# A nanobody against a bacterial peptidyl-prolyl cis-trans isomerase

The starting design is a nanobody that rests its CDR3 loop against a largely hydrophobic patch of the target, a bacterial peptidyl-prolyl cis-trans isomerase.

Starting nanobody: QVQLQESGGGLVQAGGSLRLSCAASGRTFSNFSMGWFRQAPGKEREFVAAINWNGGSTYDADSVKGRFAISRDNAKNTVYLQMNSLKPEDTAVYYCAAVVLIVRGGGEEAYDYWGQGTQVTVSS

Target: MGKAIQFEDLRPGNGPTAERGHTVTIRYTGFLNRGDKFQENITATFRLGSREVIPGLAYGVEGMRVGGLRRVRVGPHLAYGAAGVPGLIPPNAVLIFEVELLETEEP

Computed backbone of the complex, before any changes:
Amino acid sequence: MGKAIQFEDLRPGNGPTAERGHTVTIRYTGFLNRGDKFQENITATFRLGSREVIPGLAYGVEGMRVGGLRRVRVGPHLAYGAAGVPGLIPPNAVLIFEVELLETEEP
Amino acid sequence: QVQLQESGGGLVQAGGSLRLSCAASGRTFSNFSMGWFRQAPGKEREFVAAINWNGGSTYDADSVKGRFAISRDNAKNTVYLQMNSLKPEDTAVYYCAAVVLIVRGGGEEAYDYWGQGTQVTVSS
Repeated sequence: MGKAIQFEDLRPGNGPTAERGHTVTIRYTGFLNRGDKFQENITATFRLGSREVIPGLAYGVEGMRVGGLRRVRVGPHLAYGAAGVPGLIPPNAVLIFEVELLETEEP
Repeated sequence: QVQLQESGGGLVQAGGSLRLSCAASGRTFSNFSMGWFRQAPGKEREFVAAINWNGGSTYDADSVKGRFAISRDNAKNTVYLQMNSLKPEDTAVYYCAAVVLIVRGGGEEAYDYWGQGTQVTVSS
């Protein structure tokens, strides 16, 4: 599987660190590998370590600090795999996220 | 978090047209990509059409391409399916579904929220 997830901090953030078990709130934009956006400036709240979101995004958010901005490249095995999402995500798609961590809270 | 309600189904003659509506309530509609699925008696549910969150791109299943068109009006929190040139094989319950494209899943299971369905019957 080589590099199933890669990320780069575009801005490291100064606030609390997102850790497994925390409830996080992010603002994200998602791209297909060729650059087409599939969503833009969406706010989402979820618990890190839960099965709510695709694993590659959760792994990419773990370790971010509030106020940070991170680019996350997610291989298909950590996203939607061969199944994709009918009409929206093609089979075997690599997904790119630009993620801002807005808030993290302990349980 | 979001509740979906289909309407506009009914009985129509082959060759006719029908427009389905799916009204959303609850959380912000503009965050969701939307799809239509259908299930005929005794068959598995199948994908019909999808539209991204801002309406900028759409995708139609091959079986309906050129005959059906999905659209959305985010000011009214509504997605539509225009169905033209209807055939008896289009007879099915039609379901509206919604997804935020970070939700775990794959295939149809990635669509997290579903309406109760509206019946379309195409007579010959």

All structures and binding effects here are computed predictions, with no experimental measurements behind them. Numbering is sequential along each chain, not by an antibody scheme, and every change is made in the nanobody.

In CDR3, Leu101 lies against target Phe38, Gln39, Val85, Leu88 and Ile89, while Ile102 meets target Tyr28, Val53, Leu57 and Phe97. Binder Ser33, Phe47, Ala50, Tyr59, Ala110 and Tyr111 cradle the target loop from Val85 to Leu88. Binder Asn31 and Trp53 cover the stretch around target Gln39.

## Around the target's Ala79–Leu88 loop

Round 1. What follows from changing tyrosine 59 to leucine and glycine 106 to aspartate?

Prediction: Computed binding stays about level, and the starting design remains the current lead. Framework Leu59 touches target Gly87 as the tyrosine did, so this contact may not need a ring. In CDR3, Gly106 only grazed the target, and Asp106 finds no lasting partner.

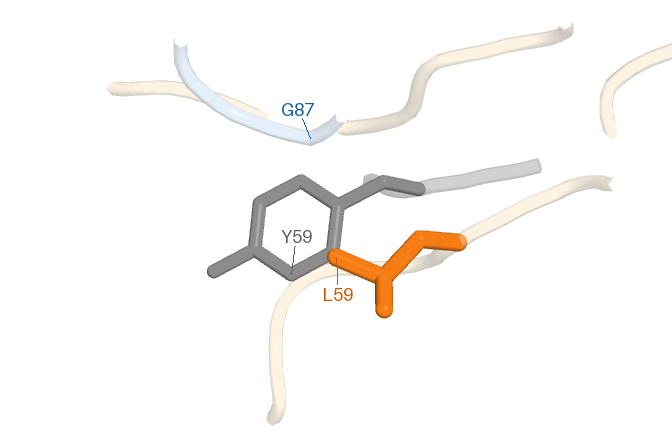
Tyrosine 59 to leucine beside target Gly87, with the old side chain gray, the new one orange and the target blue. Each close-up shows one of several predicted models, with close polar atoms joined by dashes; the text follows the consensus of the predictions, so the two can differ.

Round 2. How does the design respond to changing tyrosine 111 to asparagine in CDR3?

Prediction: It comes out far behind. Tyr111 lay against target Val85 and Leu88 and hydrogen-bonded to the backbone of target Pro86. The variant cannot be placed reliably, but a small polar amide is plausibly a poor cover for that nonpolar surface.

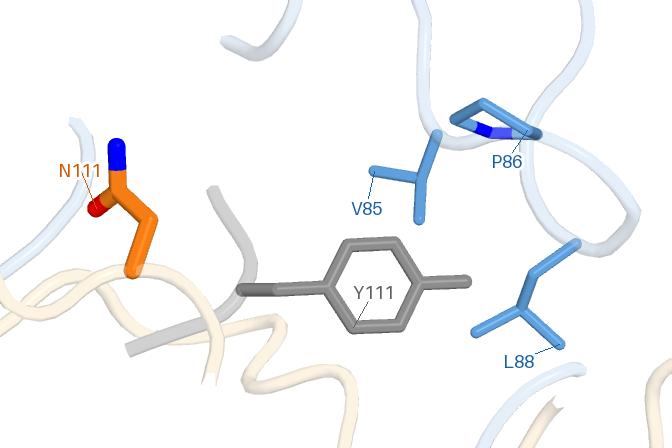
Tyrosine 111 to asparagine, with target Val85, Pro86 and Leu88.

Round 3. What about serine 33 to aspartate in CDR1, with alanine 50 to threonine in CDR2?

Prediction: The pair is predicted to destabilize the complex greatly. Both original side chains are small and touch target Leu88, and Ala50 also meets target Gly87. Added charge or bulk may fit badly here, though no dependable structure emerges to show it.

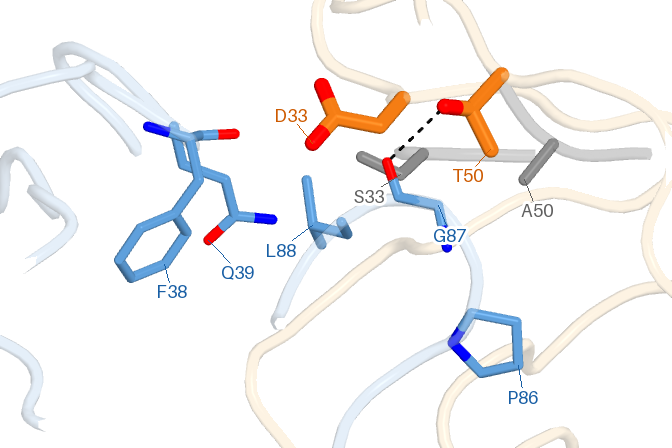
Serine 33 to aspartate and alanine 50 to threonine, near target Phe38, Gly87 and Leu88.

Round 4. Where does the design stand after changing glycine 106 to aspartate and tyrosine 111 to tryptophan?

Prediction: Predicted affinity is lower. Trp111 still covers target Val85 and Leu88 but lacks the hydrogen bond to target Pro86. Binder Trp53 also loses target Phe38, and binder Leu101 its hydrogen bond to target Gln39. Since Asp106 was tolerated in round 1, the bulkier ring is the likelier cause, although neither change is tested alone.

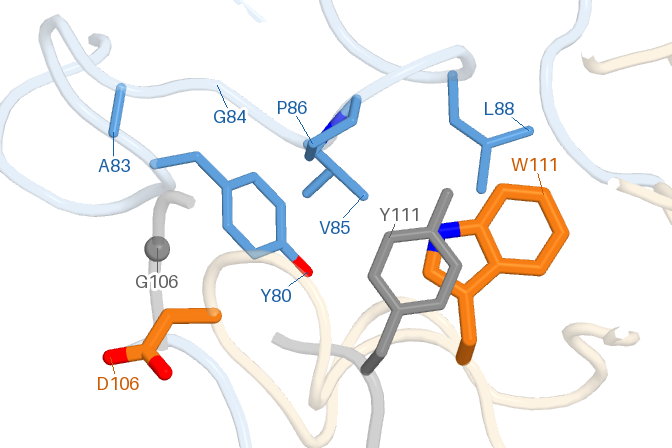
Glycine 106 to aspartate and tyrosine 111 to tryptophan, with target Tyr80, Val85, Pro86 and Leu88.

Round 5. What is the effect of isoleucine 51 to valine in CDR2 plus glycine 105 to glutamine in CDR3?

Prediction: Computed binding goes down. Before and after, position 51 only brushes target Leu88, and position 105 target Tyr80. Binder Asn31 loses its hold on target Gln39 and Ile42, but that also happened in round 1 without a penalty, so the contacts leave this result unexplained.

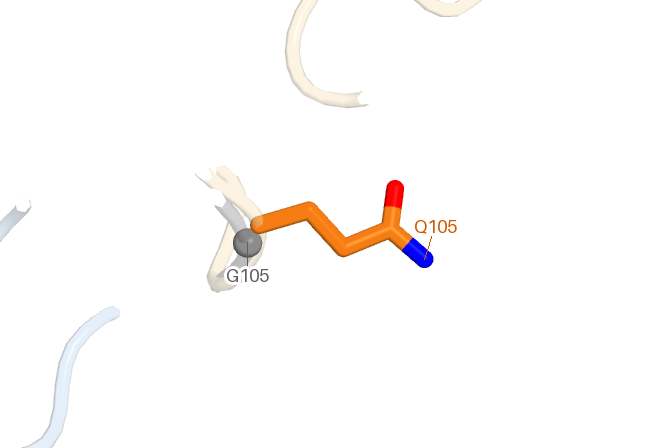
Glycine 105 to glutamine, with no target residue near enough to draw.

Round 6. How do glutamate 108 to aspartate and tyrosine 111 to leucine fare together in CDR3?

Prediction: They fall far behind the current lead, still the starting design. The new binding geometry is uncertain. Glu108 had only skimmed target Pro86, so losing the broad ring over target Val85 and Leu88 may matter more, which would agree with round 2.

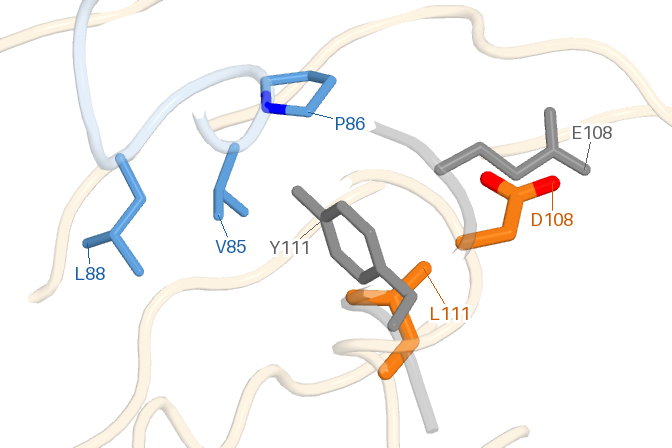
Glutamate 108 to aspartate and tyrosine 111 to leucine, with target Val85, Pro86 and Leu88.

## CDR3 beside target Arg51–Ile54

Round 7. What happens on changing valine 103 to asparagine?

Prediction: Computed binding goes up, and this variant becomes the current lead. Either residue hydrogen-bonds through its backbone to target Tyr80, so the contacts do not explain the gain. A polar side chain may simply suit the local solvent exposure or loop shape.

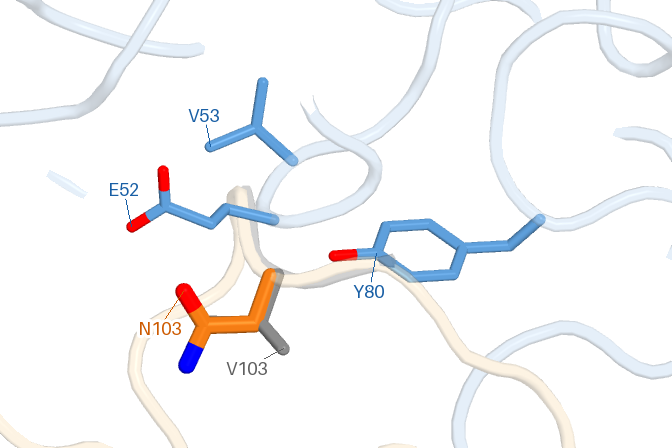
Valine 103 to asparagine, with target Glu52, Val53 and Tyr80.

Round 8. With Asn103 in place, what comes of arginine 104 to proline and tyrosine 111 to phenylalanine?

Prediction: The pair is predicted to stabilize the complex, and both changes join the current lead. Arg104 held a positive charge near target Arg51. Pro104 removes that likely repulsion and rests on target Glu52 and Val53, giving up a backbone hydrogen bond to Glu52. Phe111 keeps a ring on target Val85 and Leu88 without the bond to target Pro86. The credit cannot be divided between them.

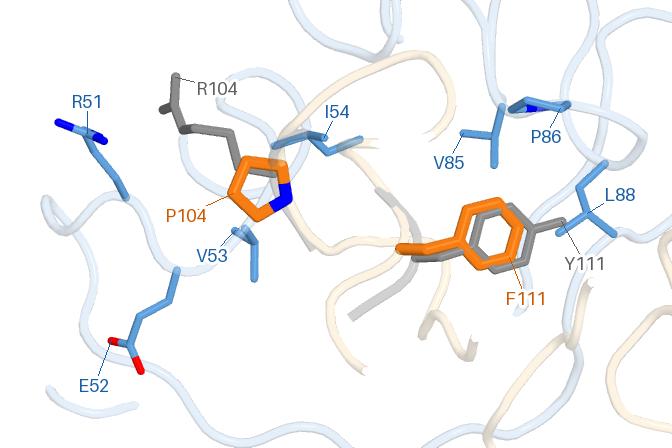
Arginine 104 to proline and tyrosine 111 to phenylalanine, with target Arg51, Glu52, Val53, Val85 and Leu88.

## CDR1 and the base of CDR3

Round 9. Does changing asparagine 31 to arginine shift the balance?

Prediction: Predicted affinity is about the same, so Asn31 stays. Its backbone hydrogen bond to target Gln39 and packing against target Ile42 give way to glancing contacts, suggesting that these interactions contribute little.

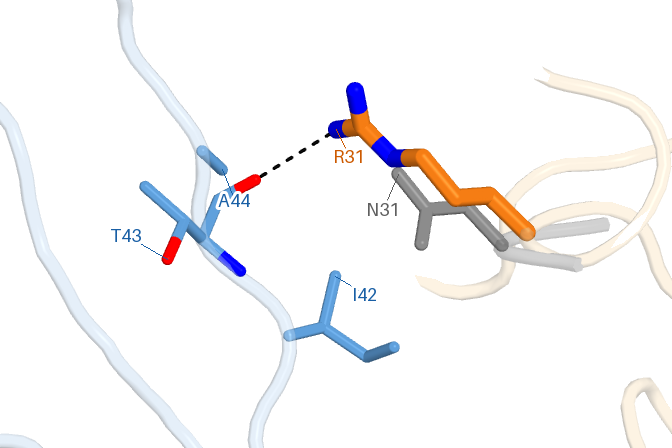
Asparagine 31 to arginine, with target Ile42, Thr43 and Ala44.

Round 10. What does valine 100 to isoleucine do, early in CDR3?

Prediction: It comes out level and is not kept. Both side chains merely graze target Tyr28, Gln39 and Tyr80, so the extra carbon apparently adds no useful packing.

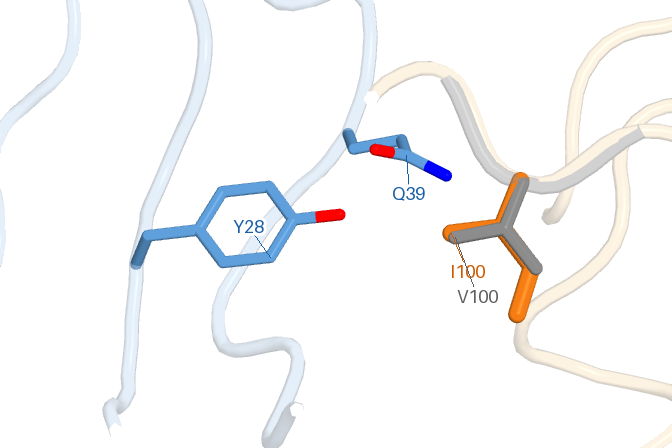
Valine 100 to isoleucine, with target Tyr28 and Gln39.

Round 11. How does asparagine 31 to aspartate combine with valine 100 to leucine?

Prediction: Computed binding hardly moves, and the current lead stands. Asp31 preserves the asparagine's contacts with target Gln39 and Ile42. Leu100 reaches toward target Ile42 but remains as loosely engaged as the valine.

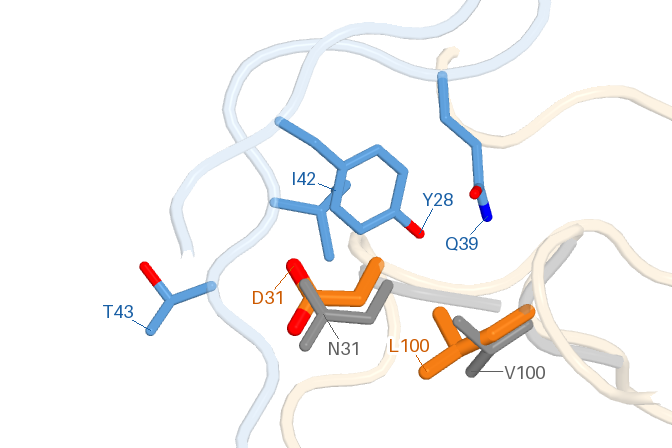
Asparagine 31 to aspartate and valine 100 to leucine, with target Tyr28, Gln39, Ile42 and Thr43.

Round 12. What results from serine 33 to aspartate on its own?

Prediction: Predicted affinity is far lower. Asp33 touches target Leu88 just as serine did, probably forcing a carboxylate to shed water beside a hydrophobic side chain. This change could account for round 3, leaving the effect of Thr50 unknown.

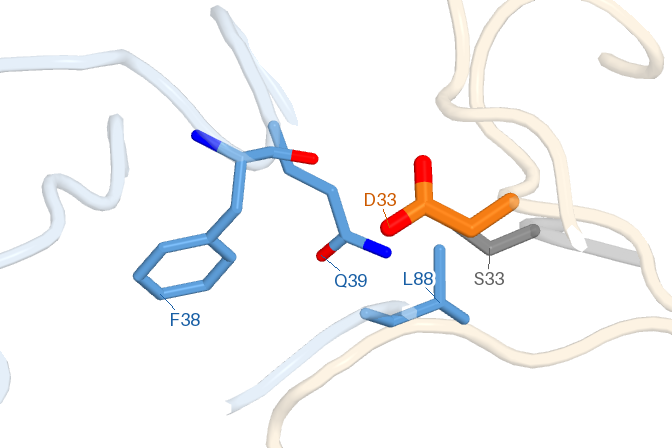
Serine 33 to aspartate, with target Phe38, Gln39 and Leu88.

Round 13. How does valine 100 to arginine compare with the current lead?

Prediction: The two are roughly even, and valine is retained. Arg100 extends toward target Ile42, Thr43 and Ala44, but all its contacts are faint. The position seems open enough to accept both length and charge.

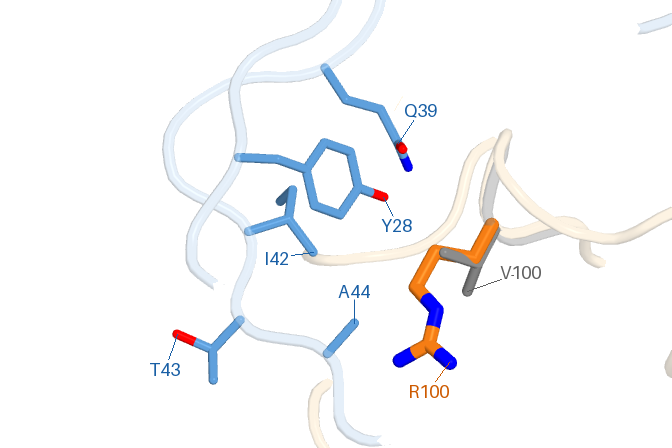
Valine 100 to arginine, with target Tyr28, Gln39, Ile42, Thr43 and Ala44.

## Central CDR3 and the neighbouring loops

Round 14. What follows from asparagine 31 to threonine with glycine 107 to serine?

Prediction: Computed binding drops sharply. Thr31 keeps the contacts with target Gln39 and Ile42, and Ser107 keeps the backbone hydrogen bond with target Gly84, so no lost contact explains it. Glycine may allow a backbone shape that serine strains, but the threonine could also contribute.

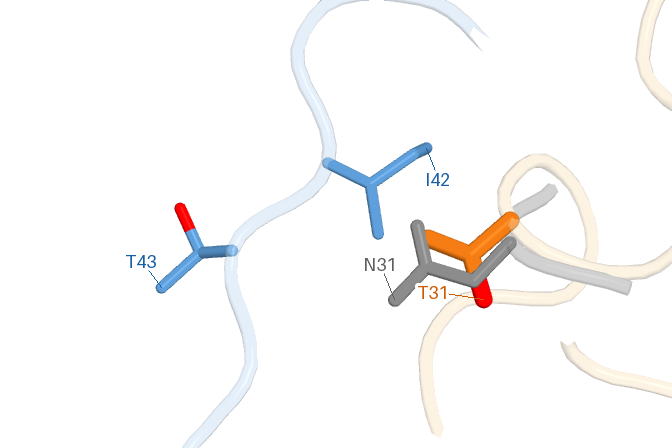
Asparagine 31 to threonine, with target Ile42 and Thr43.

Round 15. Where do leucine 101 to valine and proline 104 to serine leave the design?

Prediction: It lands far behind the current lead. The shorter Val101 loses leucine's packing on target Phe38, Val85, Leu88 and Ile89. Ser104 trades proline's packing for hydrogen bonds to the backbone of target Arg51 and Glu52, and binder Ile102 loses its bond to target Tyr80. Lost hydrophobic burial is a likely cause, though the changes are not separated.

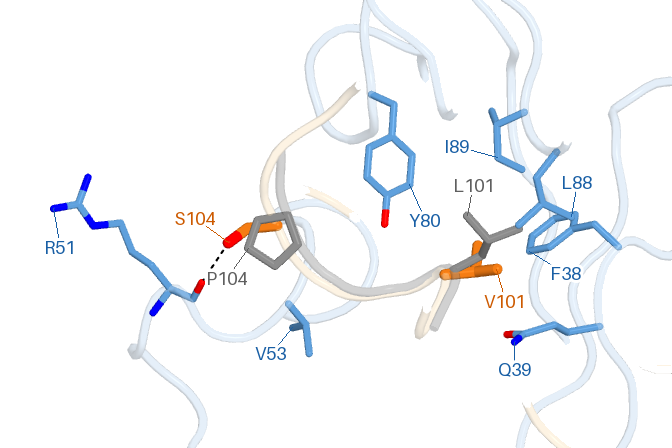
Leucine 101 to valine and proline 104 to serine, with target Phe38, Arg51, Val53, Leu88 and Ile89.

Round 16. What about asparagine 31 to threonine paired with glycine 105 to tyrosine?

Prediction: This combination is predicted to destabilize the complex. Thr31 stays against target Ile42 but loses the hydrogen bond to target Gln39, while Tyr105 only skims target Tyr80. Together with round 5, this hints that the loop prefers glycine at 105, although both rounds carry another change.

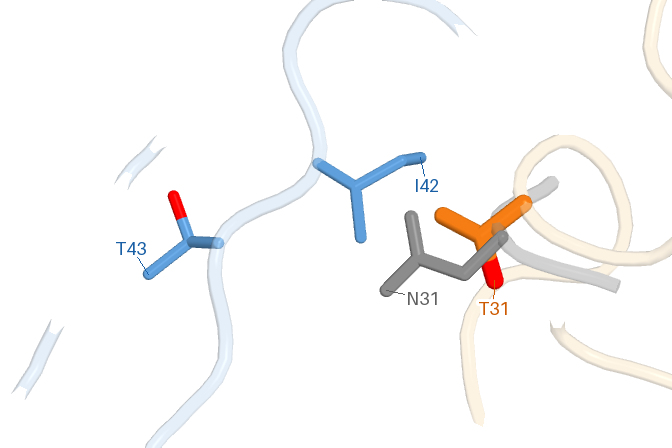
Asparagine 31 to threonine, beside target Ile42 and Thr43.

Round 17. What is the effect of asparagine 52 to serine in CDR2 with asparagine 103 to proline?

Prediction: Predicted affinity is much lower. Position 52 still only brushes target Leu88, and Pro103 keeps the backbone bond to target Tyr80. However, binder Leu101 loses target Val85, and binder Asn31 its bond to target Gln39. Consecutive prolines at 103 and 104 may distort CDR3, though a role for Ser52 cannot be excluded.

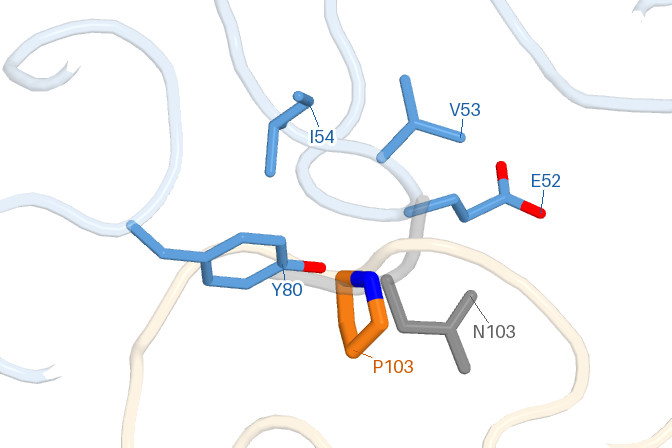
Asparagine 103 to proline, with target Glu52, Val53, Ile54 and Tyr80.

## The whole interface

The best design is the one from round 8, far ahead of the start in the prediction, with an interface modelled at moderate confidence. It carries valine 103 to asparagine, arginine 104 to proline and tyrosine 111 to phenylalanine.

Final nanobody: QVQLQESGGGLVQAGGSLRLSCAASGRTFSNFSMGWFRQAPGKEREFVAAINWNGGSTYDADSVKGRFAISRDNAKNTVYLQMNSLKPEDTAVYYCAAVVLINPGGGEEAFDYWGQGTQVTVSS

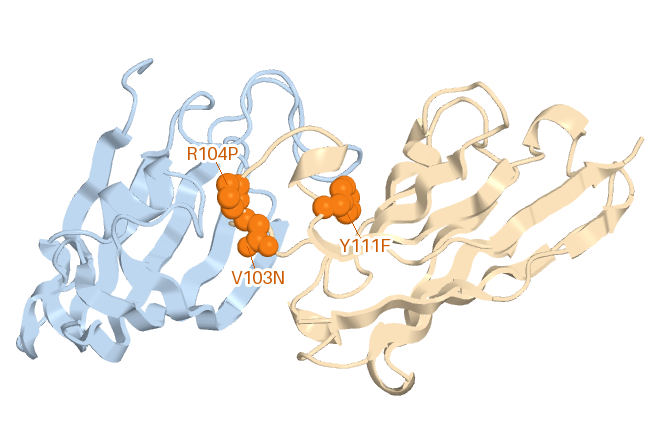
The final complex, with the target pale blue, the binder pale orange and side chains that differ from the start as orange spheres.

The predictions favor a binder anchored by large aliphatic side chains: Leu101 against target Phe38, Leu88 and Ile89, and Ile102, never varied here, against target Tyr28, Val53, Leu57 and Phe97. Binder Trp53 and backbone hydrogen bonds to target Ile54, Tyr80 and Gly84 support that core. Over target Val85 and Leu88, the preferred residue at binder position 111 is phenylalanine or tyrosine, whose hydroxyl appears dispensable. Asparagine is favored at binder position 103, and uncharged proline at 104, near target Arg51, does well in combination with Phe111.

On the binder's periphery, position 100 accepts varied side chains and position 31 tolerates arginine or aspartate, without predicted gain. The clearest things to avoid are aspartate at 33 and asparagine at 111, both facing target Leu88. Paired changes also argue, less directly, against shortening Leu101, placing leucine or tryptophan at 111, proline at 103 or threonine at 31, and replacing Gly105 or Gly107.